Antibody Fv variants against a DUF2007 domain-containing protein

The starting design is an antibody Fv whose heavy-chain loops rest on a mostly helical face of a DUF2007 domain-containing protein from Chloroflexota.

Target: MSWTYLITAPDQLIAEMWSELLSSYGVRARVRAGDTQSFLGVSAYPCRILVDEDDVDRAQELMKSELGVEFSDEP

Starting design: VH: QVQLVQSGAEVKKPGASVKVSCKASGYNFKFHFTHWVRQAPGQGLEWMGWILPLLGKTNYAQKVQGRVTMTADTSTSTAYMDLRSLRSDDTAVYYCARYLFGLSLDVWGQGTTVTVSS VL: DIVMTQTPLSLSVTPGQPASISCKSSQSLLSDVGKNKLYWYLQKPGQPPQLLIYEASNRASGVPDRFSGSGSGTDFTLKISRVEAEDVGIYYCMQDLQDPLTFGQGTKVEIK

Folding the sequences together gives this model.
Amino acid sequence: MSWTYLITAPDQLIAEMWSELLSSYGVRARVRAGDTQSFLGVSAYPCRILVDEDDVDRAQELMKSELGVEFSDEP
Amino acid sequence: QVQLVQSGAEVKKPGASVKVSCKASGYNFKFHFTHWVRQAPGQGLEWMGWILPLLGKTNYAQKVQGRVTMTADTSTSTAYMDLRSLRSDDTAVYYCARYLFGLSLDVWGQGTTVTVSS
Amino acid sequence: DIVMTQTPLSLSVTPGQPASISCKSSQSLLSDVGKNKLYWYLQKPGQPPQLLIYEASNRASGVPDRFSGSGSGTDFTLKISRVEAEDVGIYYCMQDLQDPLTFGQGTKVEIK
């Protein structure tokens, strides 16, 4: 089991909501304050959501189908 | 298939309260912000606030803070907006809208006309 | 609060001619992840607003390709390449970078 980056939420409230959605479908998620330099003078703190590497594709599909979140495709 | 259906028109006197309902279907209501936006006759759109049913959290526009309560019933997928101490300048069409990340307010209810007159 | 200013407030267009609506925000709408949190809505007579353009330049599902959005930061434009009778209504820009969500004053588009 390896925690893998899934997506950055714009703030902690949205990160909590997204992690609860994933949990409701059996995808364990961890919310972590972002490593970005957004902690000074901003109205929101971006938060990273991590999932098991084996769950990344399923998590992306759930986020897309339930919340309309798009993920970039790479060749 | 995603749909928001609002309660019918209301006529109220100043000082009364109104409670507008917004029934959601076709999506997981509990995990989406529901926003309320109003429009006075011949005027633009004014944001009133949102509720996140999952957590019961709300945020209200300053202009209506103290007079508005937004609630949600996840068992019926229904959001409510209760506006108290009505004034004539609260006469407006009240809309609910679903927030979808990236798209923002992508699906709106049909609107509920509230008329406040003496 | 982020102030959204639209110009013009009213526009009378001959059918088949282009139309352009400007929206200017009092501060940058560019998010930390590089998305412009700017949206365009059309409110046809007697209807709720409907989403046309999300994140400045993306057409919502079912929106004809004669509608296009552009701009970044504080200056945004909605263009209609050929105005049709069904495009009549009031166009609003809106930002969701931060609460409160704020709308422009609206631009009324009519056929003449």

All structures and binding effects here are predictions, not experimental findings. Numbering is sequential along each chain, and binder residues are marked heavy or light.

In CDR-H1, heavy F31 meets target L21, heavy H32 hydrogen-bonds to the backbone of target E66, and heavy F33 covers target L13, I14 and M17. CDR-H2 lies along target L13, E16, M17 and E20, while heavy F101 in CDR-H3 reaches target P10, W18 and V69. Each step is built on and compared with the template, the best design so far.

Step 1. Q: What do heavy N28->Y in CDR-H1 and heavy L52->Y in CDR-H2 do together? A: They are predicted to weaken binding, so the template stays. The asparagine grazes target Y25 and E66, and the leucine rests on target M17. The variant cannot be placed reliably, and neither replacement can be blamed alone.

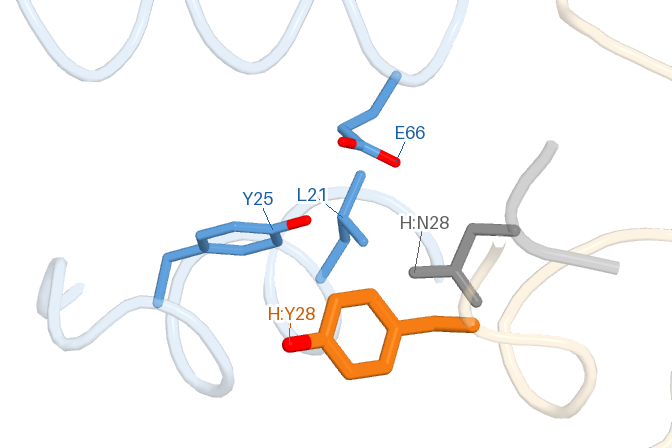
Heavy N28->Y, old side chain gray and new orange, with target L21, Y25 and E66 in blue. Throughout, dashed lines are the polar contacts of just the one model drawn; some don't hold up in repeat predictions, and the text doesn't count them.

Step 2. Q: How about heavy L55->K in CDR-H2 with light D32->S in CDR-L1? A: Computed binding goes up, and both enter the template. The leucine lies against target E16, whereas the lysine forms a salt bridge with target E20. The serine settles against target P46, which the aspartate only brushes. A positive charge plausibly suits this acidic edge, though either replacement could account for the gain.

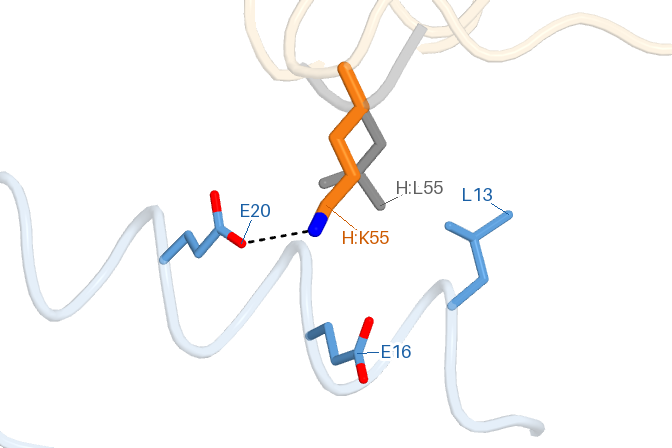
Heavy L55->K with target L13, E16 and E20.

Step 3. Q: What follows from heavy F31->L in CDR-H1? A: Computed binding goes down sharply. The phenylalanine lies across target E20 and L21, and with leucine no dependable binding arrangement emerges. Hydrophobic character alone seems insufficient without the ring's reach and flat face.

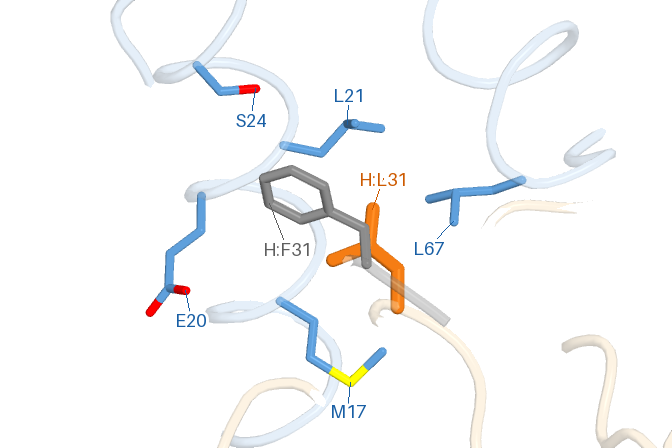
Heavy F31->L with target M17, E20, L21, S24 and L67.

Step 4. Q: And next door, heavy H32->W? A: This is computed to be strongly unfavorable. The histidine hydrogen-bonds to the backbone of target E66, while the tryptophan variant's placement is uncertain. Its double ring may be too bulky to make that bond.

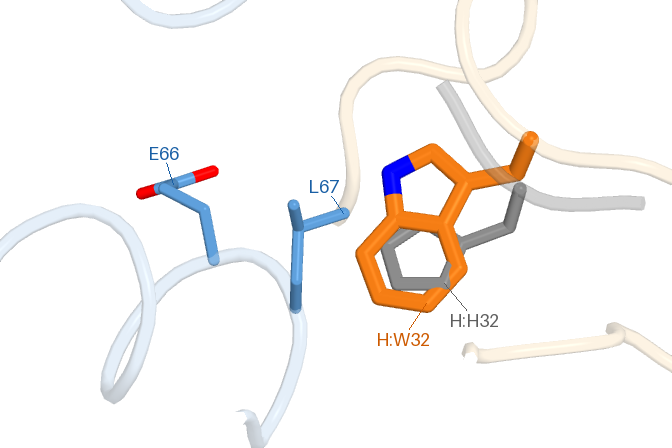
Heavy H32->W with target E66 and L67.

Step 5. Q: How does heavy H32->Y compare? A: It is predicted to weaken binding greatly, so histidine stays. Again no convincing complex forms. Tyrosine can donate a hydrogen bond, but its hydroxyl probably sits too far out to reproduce histidine's bond to target E66.

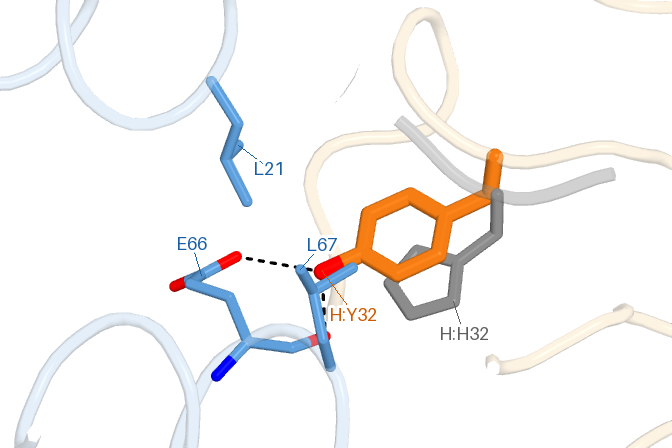
Heavy H32->Y with target L21, E66 and L67.

Step 6. Q: What does heavy H32->N do? A: It is predicted to strengthen binding greatly and joins the template. Asparagine keeps the hydrogen bond to the backbone of target E66. Heavy F101 leaves target P10, gains target I14 and M17, and forms a backbone-to-backbone hydrogen bond with target L67, while heavy F33 loses target L13. The smaller amide may let the neighboring CDR-H3 seat more closely.

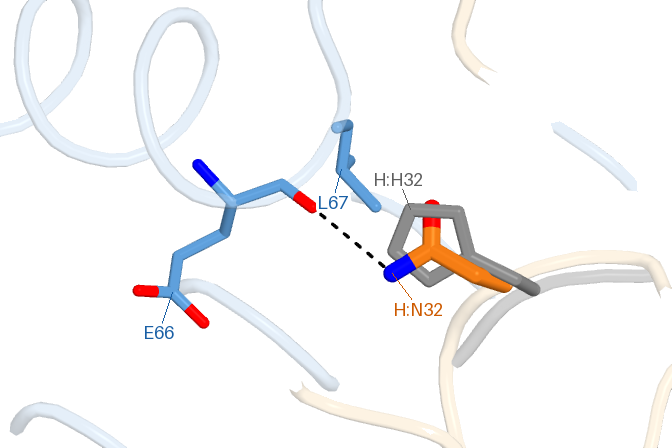
Heavy H32->N with target E66 and L67.

Step 7. Q: What happens with heavy F101->L in CDR-H3? A: Computed binding goes down steeply. The phenylalanine spans target I14, M17, W18, L67 and V69, but leucine reaches only target P10 and W18. The backbone bond to target L67 disappears, and heavy L100 loses target G68. Leucine appears too small to bridge this hydrophobic patch.

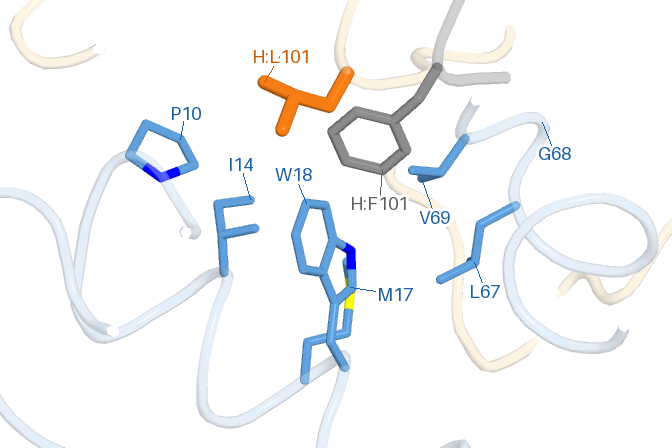
Heavy F101->L with target P10, I14, M17, W18, L67, G68 and V69.

Step 8. Q: How does heavy F31->Y fare alongside heavy L100->I in CDR-H3? A: The pair is computed to be highly unfavorable. In the template, the phenylalanine contacts target E20 and L21, and the leucine contacts target L67 and G68. The variant has no trustworthy placement, leaving open whether the added hydroxyl, the shifted branch or both are responsible.

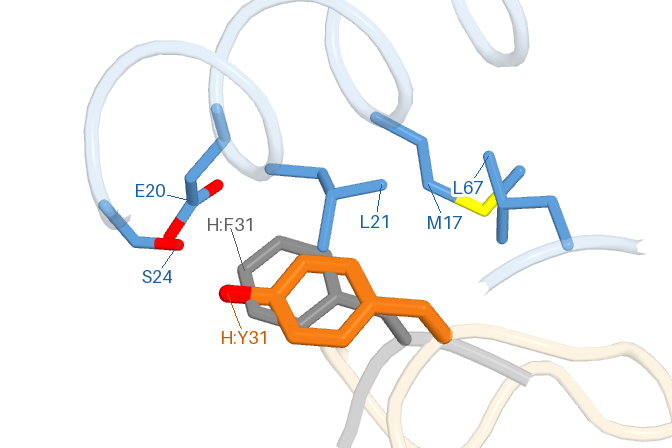
Heavy F31->Y with target M17, E20, L21, S24 and L67.

Step 9. Q: What is the effect of heavy L52->H in CDR-H2? A: It is predicted to weaken binding substantially. Both side chains touch target M17, but heavy L54 and F101 lose that methionine, and heavy K55 loses its salt bridge. New contacts, heavy F101 with target P10 and light V33 with target T8, do not compensate. A polar ring may unsettle the packing around the methionine.

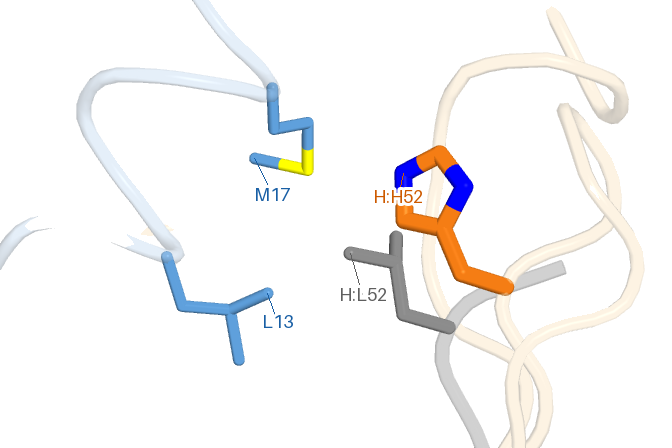
Heavy L52->H with target L13 and M17.

Step 10. Q: In the same loop, what about heavy K55->Y? A: This replacement is computed to be favorable and is carried forward. The salt bridge with target E20 gives way to packing against target L13 and M17 and a hydrogen bond to the backbone of target E16. Elsewhere, light K35 gains a salt bridge with target E70, and heavy F33 loses target M17. Tyrosine likely suits this helix by offering both a nonpolar face and a polar tip.

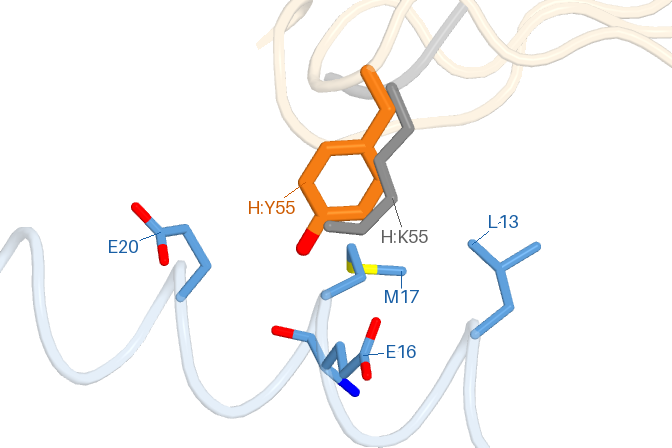
Heavy K55->Y with target L13, E16, M17 and E20.

Step 11. Q: What comes of heavy N32->F in CDR-H1 with light E55->H in CDR-L2? A: Computed binding goes far down. The histidine removes a negative charge near target E70 but scarcely contacts it. The phenylalanine presses against target E66 and L67 without asparagine's hydrogen bond. Heavy N28 and Y55 also lose their bonds to target E66 and E16, respectively. The earlier large rings at heavy 32 make phenylalanine the likelier cause, though it is not tested alone.

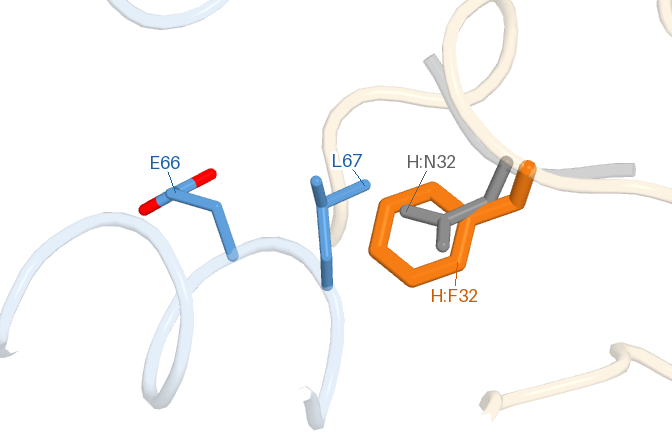
Heavy N32->F with target E66 and L67.

Step 12. Q: How does heavy K57->F in CDR-H2 fare? A: It is predicted to weaken binding. Either side chain rests on target L13, but hydrogen bonds vanish between heavy Y55 and target E16 and between heavy G102 and target G68. The rigid ring may shift the fit without reaching any new partner.

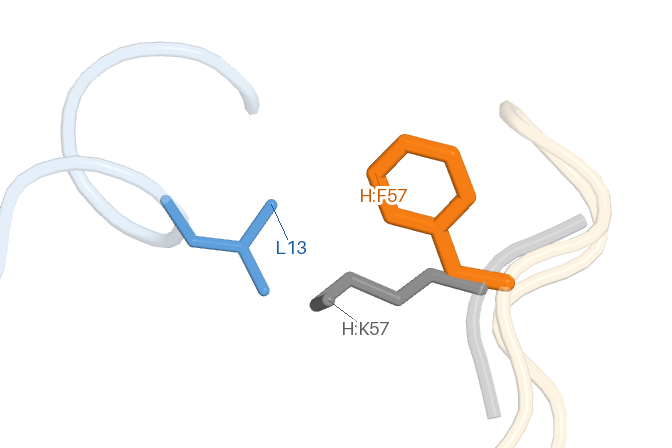
Heavy K57->F with target L13.

Step 13. Q: What if heavy F101->R and light E55->R come together? A: The combination is computed to be very unfavorable. Light R55 turns a like-charge encounter with target E70 into a salt bridge. Heavy R101, however, keeps only target W18 and V69 from the phenylalanine's contacts. Placing a charge on that hydrophobic patch probably costs more than the bridge returns.

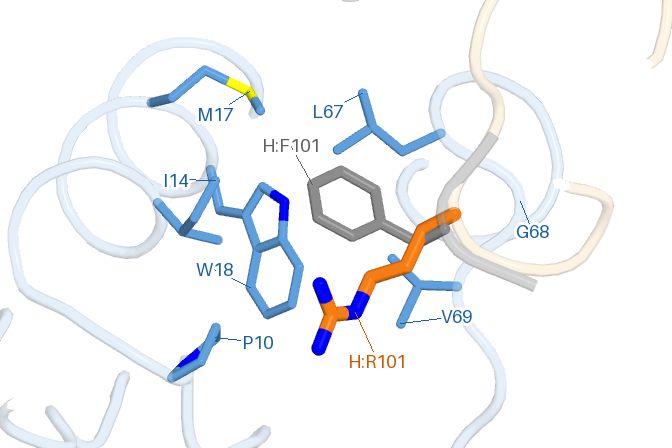
Heavy F101->R with target P10, I14, M17, W18, L67, G68 and V69.

Step 14. Q: What does heavy F31->E in CDR-H1 bring? A: Computed binding goes down markedly. The template's ring covers target M17, E20 and L21, while the glutamate variant finds no reliable fit. It presumably gives up nonpolar packing and brings a negative charge near target E20.

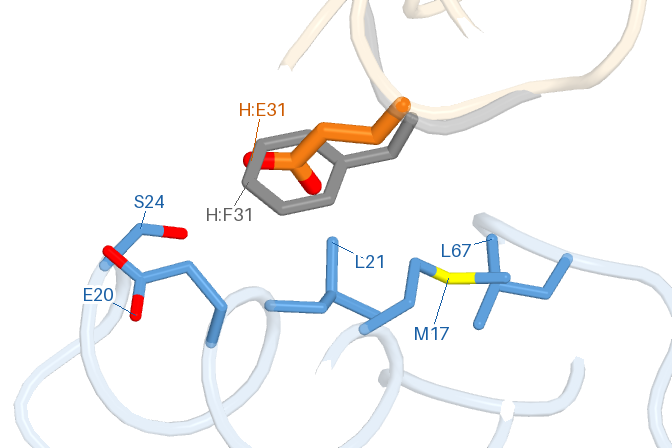
Heavy F31->E, laid onto the template's pose, with target M17, E20, L21, S24 and L67.

Step 15. Q: What results from pairing heavy L52->I with heavy F101->L? A: Together they are predicted to weaken binding greatly. The isoleucine keeps target M17 and adds target L13, but heavy L101 again reaches only target P10 and W18. Heavy N32 and Y55 lose their bonds to the target backbone. Step 7 suggests that heavy F101->L could explain the loss, so isoleucine's own effect remains unknown.

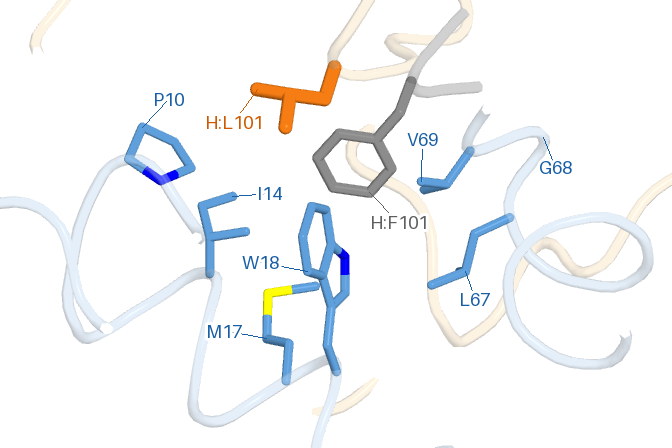
Heavy F101->L with target P10, I14, M17, W18, L67, G68 and V69.

Step 16. Q: How about heavy F33->I in CDR-H1? A: It is computed to be strongly unfavorable, and the template stands. The phenylalanine touches target I14, whereas isoleucine holds no lasting contact. Heavy F101 trades target I14 for P10, and heavy Y55 loses target M17 and moves its hydrogen bond from target E16 to E20. The ring may therefore help position its neighbors.

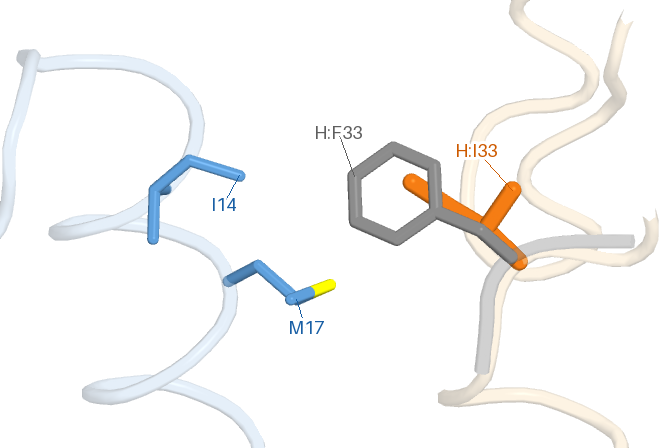
Heavy F33->I with target I14 and M17.

The best design overall is the template from step 10. It carries heavy H32->N, heavy L55->Y and light D32->S, and is predicted to bind much more strongly than the start, with a confidently modelled interface.

Final design: VH: QVQLVQSGAEVKKPGASVKVSCKASGYNFKFNFTHWVRQAPGQGLEWMGWILPLYGKTNYAQKVQGRVTMTADTSTSTAYMDLRSLRSDDTAVYYCARYLFGLSLDVWGQGTTVTVSS VL: DIVMTQTPLSLSVTPGQPASISCKSSQSLLSSVGKNKLYWYLQKPGQPPQLLIYEASNRASGVPDRFSGSGSGTDFTLKISRVEAEDVGIYYCMQDLQDPLTFGQGTKVEIK

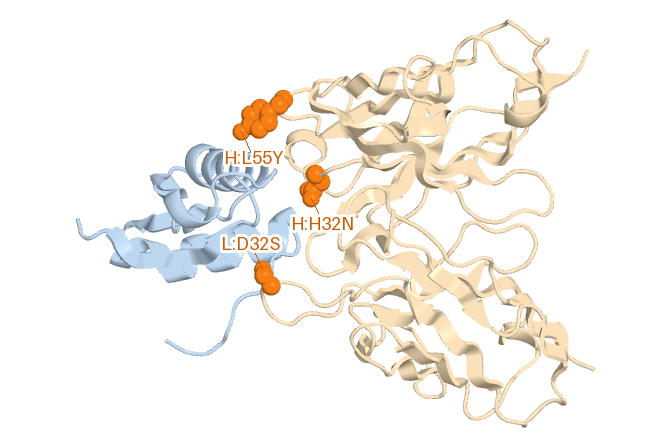
The whole final complex, target pale blue and binder pale orange, with side chains that differ from the start as orange spheres.

For this target, the predictions favor broad nonpolar coverage of its helical face. Phenylalanine is preferred at heavy 101, across target I14, M17, W18, L67 and V69; at heavy 31, over target M17, E20 and L21; and at heavy 33, against target I14. Leucine at heavy 52 suits target M17.

Around that core, they favor hydrogen bonds to the target backbone: a compact asparagine at heavy 32 for target E66, tyrosine at heavy 55 for target E16, and the CDR-H3 main chain for target L67 and G68. They disfavor large rings at heavy 32, histidine at heavy 52, phenylalanine in place of heavy K57, and smaller or charged substitutes for the core phenylalanines. A salt bridge at the rim is not expected to make up for lost core packing.